# Editing a nanobody against an anti-sigma factor antagonist

The target was an anti-sigma factor antagonist from Allokutzneria, or possibly one domain of it: MSVDPLTVTARAEDDRWLVAFSGPVDLATRAPFTAALDRAAERGERAVVLDLTAVTFMGSTALWGLVRLHQRLREQNRDLRLVAAHDAVLLPLRVTGLDAEFAVTAP

The starting binder was a nanobody of 117 residues: QVQLQESGGGLVEAGGSLRLSCLGSGLIDSFKAIGWFRQAPGKEREFVASIFLIGDFTNYADSVKGRFTISRDNAKNTVYLQMSSLKPEDTAVYYCAGLDDSNTVVWGQGTQVTVSS

The two are predicted to dock like this:
Amino acid sequence: MSVDPLTVTARAEDDRWLVAFSGPVDLATRAPFTAALDRAAERGERAVVLDLTAVTFMGSTALWGLVRLHQRLREQNRDLRLVAAHDAVLLPLRVTGLDAEFAVTAP
Amino acid sequence: QVQLQESGGGLVEAGGSLRLSCLGSGLIDSFKAIGWFRQAPGKEREFVASIFLIGDFTNYADSVKGRFTISRDNAKNTVYLQMSSLKPEDTAVYYCAGLDDSNTVVWGQGTQVTVSS
């Protein structure tokens, strides 16, 4: 049985909290994804940058997590930016209109 | 693969209302999300509204917030777009789109909405 893990790395750079994800964001990996988003919301940097370029799948509960993080950061006067290039991330964002709500940039 | 079909378009006077329907050929709950888009002549297709089919989270373009409501009726296997306070700039072909489990987007064929002044 193959279980694809979600790898999460994070670091501070200038006034940004950078979090990189690799692998699927699904029910099995929801917990580490949510924990990473919560940790970012608890930080103090002006901006949170989520690097989703190595994300291979993004389920609807993951999209919900991004919406909630965005709302929390806006309440804190902090910015959210997503870095994405793969359809695994871009198509879910487009169909839900979240690509217009988030600052989405190519790597 | 579930197919999507829009209906409910037509001609309406400014200030009027219409309800668009997006019906699935199979269970619409097989999609993660359903979105409505529109395309006016000579313009690019733009997002209007969406609903996540888990948790019923909705999202709206700024241009339609407070005027349009997206909803679903599980018994009828349909997602609706209730449009109110229509303006001439809402004139467009309206498309529904579904994001399936494989992250493939399924588009409907479109329904024309024309708002006259």

The site comprised the target's loop residues F57, M58, G59 and G97, along with helical residues including S60, T61, L63, W64, V67, L91, P92, V95 and T96. Numbering runs sequentially along each chain, not by an antibody scheme.

All structures and outcomes here were computed and remain unverified by measurement. Each step edited the working design, the best binder so far, and was compared with it.

## 1. G35D and I54L

In the binder, G35 of CDR1 grazed target V95, and I54 of CDR2 grazed target S60. With G35D and I54L, predicted recognition deteriorated sharply, and both edits were dropped. No reliable complex emerged. A charge beside valine may have been costly, but the edits were not tested separately.

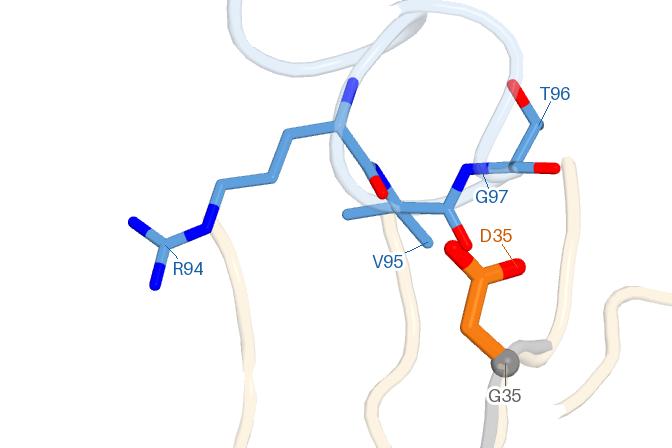
G35D laid onto the earlier pose near target V95 and T96, with the old side chain gray, the new one orange and target residues blue. These views use one predicted model apiece and draw its polar contacts as dashes; the discussion ignores those that don't recur across predictions.

## 2. N103F

N103 of CDR3 lightly touched target F57, M58, A88, L91 and P92. For the N103F variant, binding probably deteriorated greatly, and it was discarded. The model found no dependable pose, suggesting too little room for a ring despite the hydrophobic surroundings.

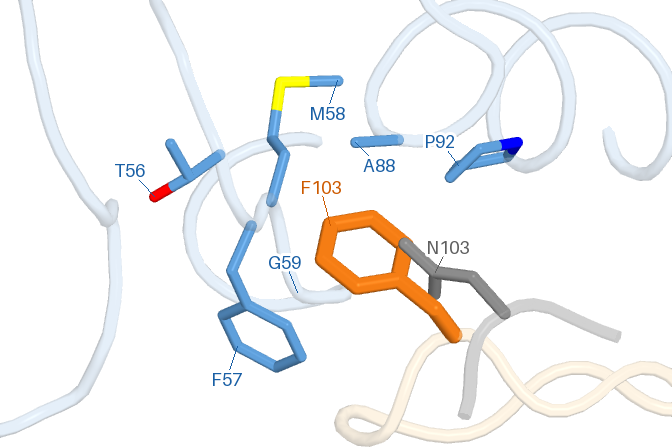
N103F with target F57, M58, A88 and P92.

## 3. F52I and I54E

CDR2 was altered by F52I and I54E, where F52 had rested on target L63 and T96 and I54 had grazed target S60. The predicted grip tightened, and this became the working design.

I52 kept the contact with T96. E54 hydrogen-bonded to S60, lay against target W64 and made a backbone hydrogen bond with it, while binder K32 gained a bond to the target's M58 backbone. A polar residue plausibly suited S60, though neither edit could be credited alone.

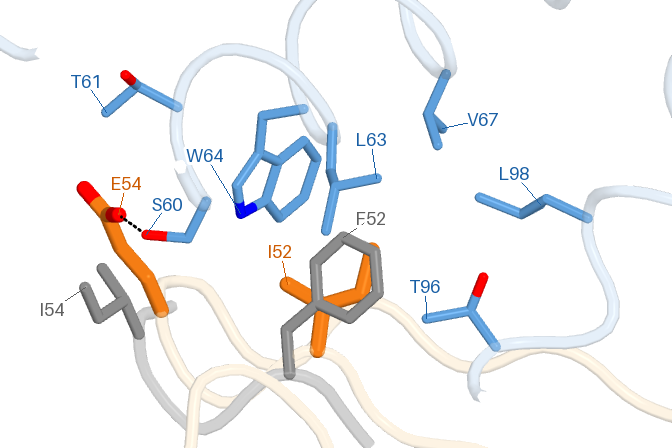
F52I and I54E with target S60, L63, W64 and T96.

## 4. G55L

G55 of CDR2 brushed target W64. With G55L, predicted recognition continued essentially unaltered, and glycine stayed. Leucine packed against W64, but binder E54 lost its backbone hydrogen bond there, perhaps cancelling the gain.

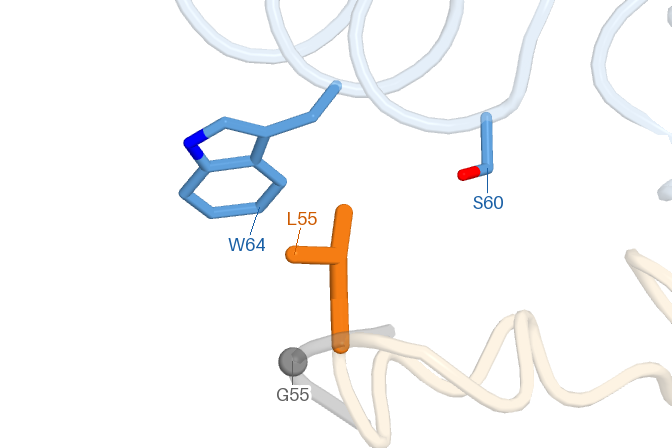
G55L with target S60 and W64.

## 5. N59S

N59 of CDR2 hydrogen-bonded to the target backbone at T96 and G97. For the N59S variant, binding probably weakened, so asparagine remained. Serine only grazed T96 and was apparently too short to supply those bonds.

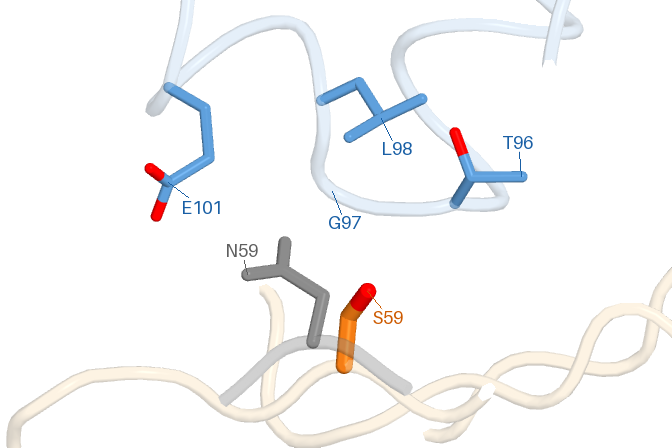
N59S with target T96 and G97.

## 6. I52M and F57I

CDR2 received I52M and F57I, where I52 had touched target T96 and the binder's F57 had covered target W64 and V67. The modelled grip loosened, and neither edit was kept. M52 added contact with target L63, but I57 no longer reached V67. Losing the broad aromatic ring may have outweighed the addition.

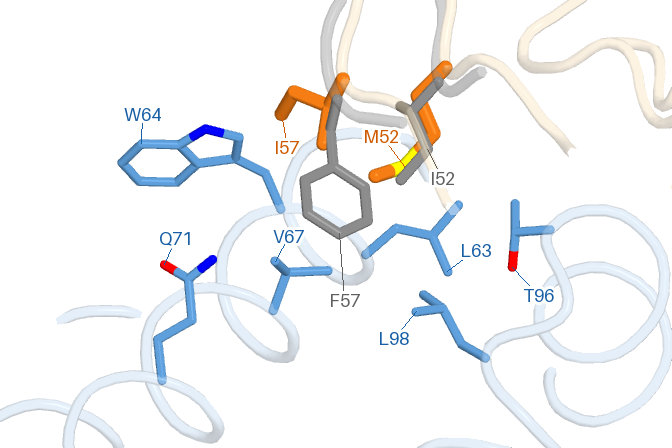
I52M and F57I with target L63, W64, V67 and T96.

## 7. E54H and N103Y

Binder E54 bonded to target S60 and W64, and binder N103 to the target's A88 backbone. Under E54H and N103Y, predicted recognition fell steeply, and the pair was rejected. H54 merely brushed its partners, while Y103 traded the hydrogen bond for packing on target F57 and A88. Either lost bonding or bulk at 103, as in step 2, could have been responsible.

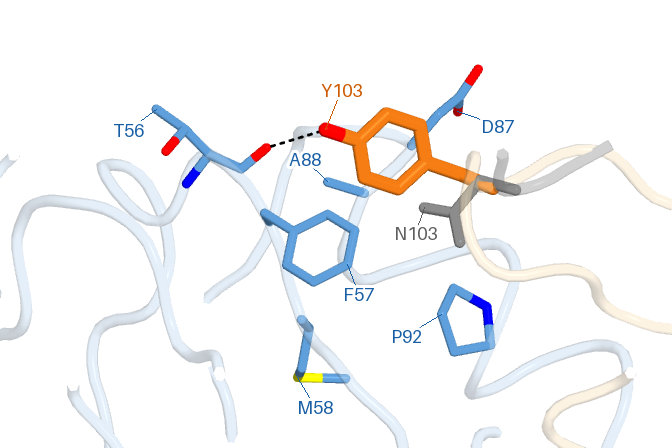
N103Y with target F57, M58, A88 and P92.

## 8. E54Q and L99V

Binder E54 engaged target S60 and W64, while L99 of CDR3 lay on target L91, P92 and V95. For the E54Q and L99V variant, binding probably persisted unchanged, and the working design stood.

Q54 preserved the hydrogen bonds, suggesting that charge was dispensable in this setting. The shorter V99 retained only V95, and binder K32 gained packing on target F57.

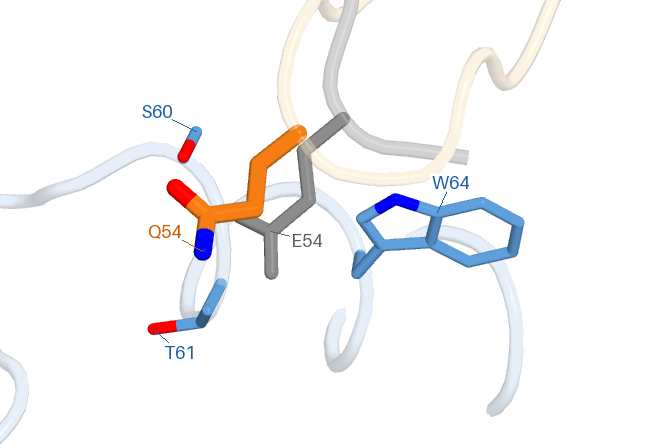
E54Q with target S60, T61 and W64.

## 9. L53W and N103G

The binder was altered by L53W and N103G. L53 of CDR2 had no steady target contact, whereas N103 bonded to the target's A88 backbone. The predicted grip tightened, and both edits entered the working design.

W53 also lacked steady contact, and G103 only skimmed target F57 and L91. Binder K32 and E54 lost their backbone hydrogen bonds, and binder L99 left target V95. These contacts did not explain the gain, although glycine may have eased crowding.

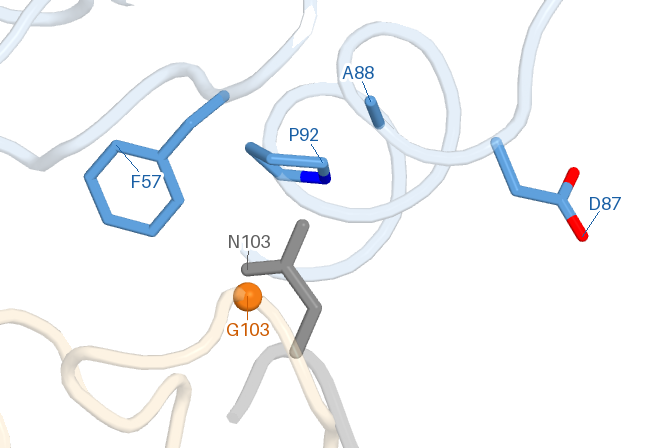
N103G with target F57, A88 and P92.

## 10. S50N and G103S

S50 of CDR2 nestled against target T96 and hydrogen-bonded to its backbone, while binder G103 skimmed target F57 and L91. With S50N and G103S, recognition was predicted to deteriorate severely, and both were abandoned. No trustworthy pose was obtained. Both edits enlarged small residues, so either might have crowded the interface.

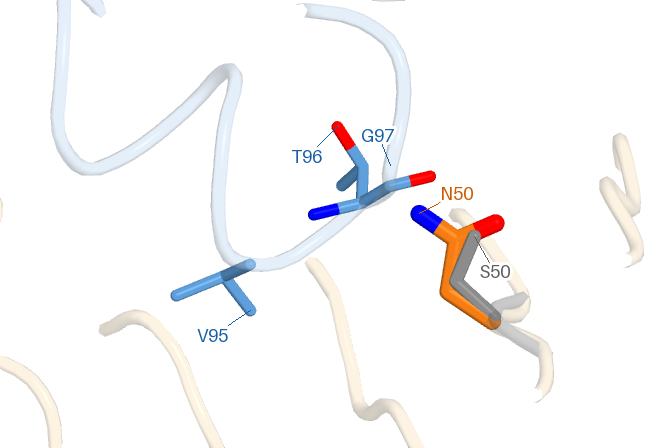
S50N laid onto the earlier pose near target V95, T96 and G97.

## 11. K32L and G55N

K32 of CDR1 now leaned on target S60, and binder G55 brushed target W64. For the K32L and G55N variant, expected binding stayed about level, and it was not adopted. L32 met target F57 and G59, N55 met W64, and binder I52 and E54 gained packing around S60. The extra contact apparently brought no net benefit.

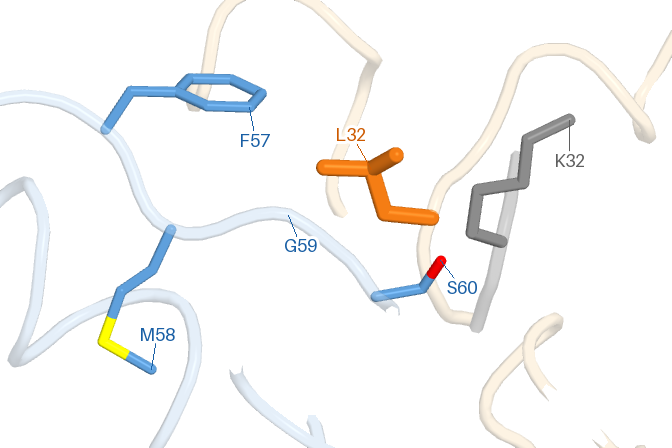
K32L with target F57, G59 and S60.

## 12. F57Y

The binder was altered by F57Y, at the ring covering target W64 and V67. Its modelled grip stayed much as it was, and phenylalanine was retained. Tyrosine kept both contacts, suggesting that the ring mattered more than the hydroxyl. Elsewhere, binder D101 gained a hydrogen bond to the target's L27 backbone.

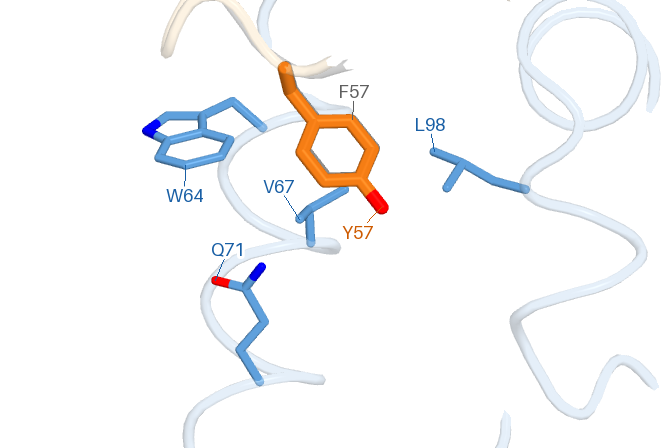
F57Y with target W64, V67 and Q71.

## 13. G55Y and L99F

Binder G55 brushed target W64, and binder L99 rested on target P92. With G55Y and L99F, predicted recognition declined, and both were set aside. Y55 packed on target T61 and W64, and F99 on P92 and V95. However, binder I52 lost target T96 and binder E54 lost its packing on W64, as though the new rings had displaced existing contacts.

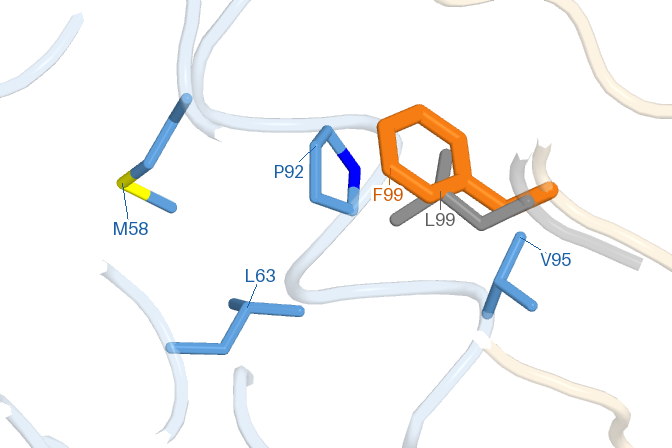
L99F with target P92 and V95.

## 14. D101E

D101 of CDR3 grazed target F57. For the D101E variant, binding probably changed little, and aspartate stayed. The longer side chain hydrogen-bonded to target S60, perhaps gaining no more than it cost in lost flexibility and hydration.

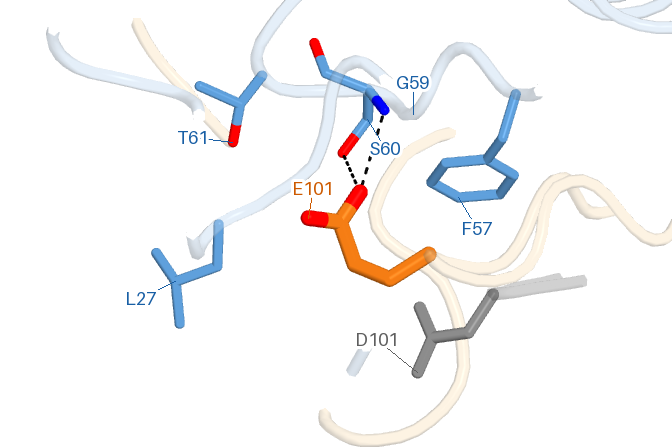
D101E with target F57, G59 and S60.

## 15. L99H and S102N

CDR3 was altered by L99H and S102N, where L99 had rested on target P92 and S102 had grazed target F57. The computed grip loosened, and the edits were discarded. The same contacts persisted, leaving the decline unexplained, though polar histidine may have suited this hydrophobic patch poorly.

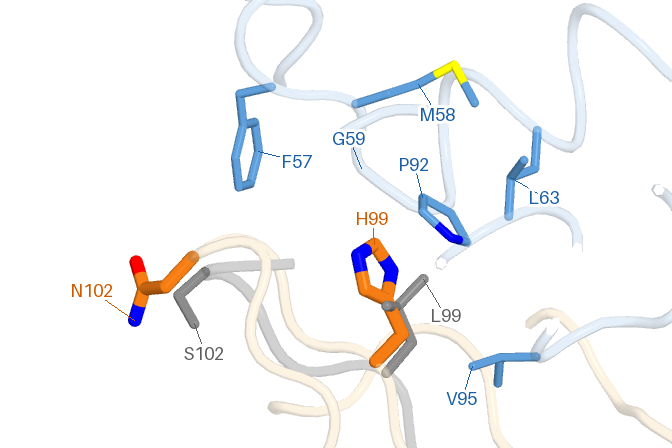
L99H and S102N with target F57, P92 and V95.

## 16. N59L and D101F

Binder N59 bonded to the target's T96 and G97 backbone, and binder D101 grazed target F57. Under N59L and D101F, predicted recognition worsened, and neither was kept. L59 packed on target G97, L98 and E101, while binder F101 only brushed target F57 and S60. As in step 5, the missing hydrogen bonds were a likely cause.

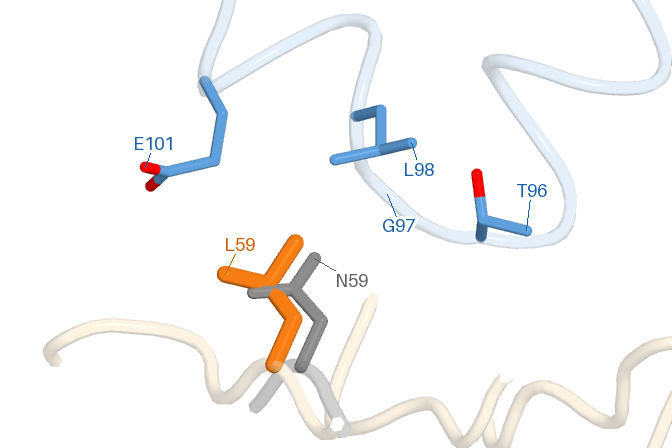
N59L with target T96, G97, L98 and E101.

## 17. S50H and N59F

Binder S50 and N59 both bonded to the target backbone around T96. For the S50H and N59F variant, binding probably deteriorated drastically, and it was rejected. No credible complex formed in the model. Rings at these positions plausibly obstructed the close approach that the bonds required.

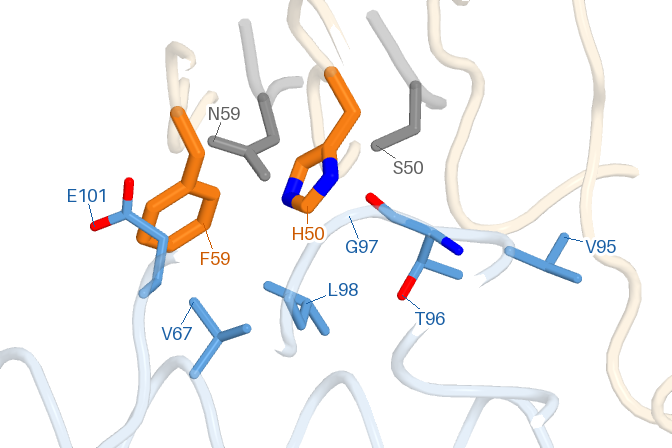
S50H and N59F with target V95, T96 and G97.

## 18. K32D

The binder was altered by K32D, where lysine had leaned on target S60. Its predicted grip tightened, and the edit joined the working design.

D32 packed on target G59 and S60 and hydrogen-bonded to both the backbone and side chain of S60. Binder I52 gained packing on S60, and binder E54 on S60 and T61. S60 lies at the start of a helix, where free backbone NH groups often welcome a short carboxylate, which may explain why aspartate helped when leucine, paired with G55N, had not.

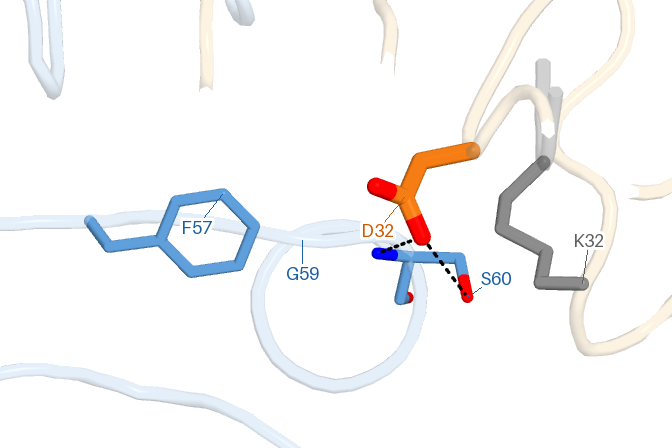
K32D with target F57, G59 and S60.

## The resulting design

The best design overall carried K32D, F52I, L53W, I54E and N103G: QVQLQESGGGLVEAGGSLRLSCLGSGLIDSFDAIGWFRQAPGKEREFVASIIWEGDFTNYADSVKGRFTISRDNAKNTVYLQMSSLKPEDTAVYYCAGLDDSGTVVWGQGTQVTVSS

It was predicted to bind far better than the starting nanobody, with a confidently modelled interface. In that model, binder E54 formed a salt bridge with target R30 and a hydrogen bond to target T61.

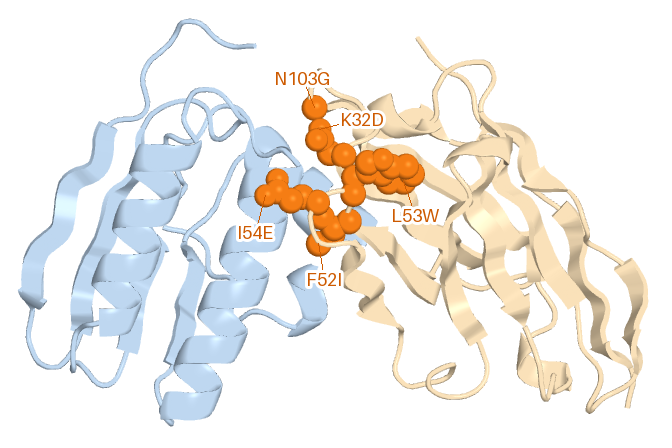
The final complex, with the target pale blue, the binder pale orange and side chains that differ from the start as orange spheres.

## What this target wants from a binder

The predictions favored polar partners around target S60 and T61: aspartate at binder position 32 and glutamate at 54, where glutamine seemed tolerable. At the target's T96 and G97 backbone, they favored the compact hydrogen-bonding residues S50 and N59.

Hydrophobic binder residues carried the rest. Phenylalanine or tyrosine at 57 covered target W64 and V67, I52 met target L63 and T96, and L99 met target P92. Binder F37, F47 and V105, never edited, packed along the target stretch from L91 to G97.

The predictions argued against rings at binder position 103, where the best design had glycine, and against replacing N59. Variants that enlarged G35 or S50 also fared very poorly, though always alongside another edit. Added bulk seldom paid merely by touching more of the target, especially when existing hydrogen bonds or packing were lost.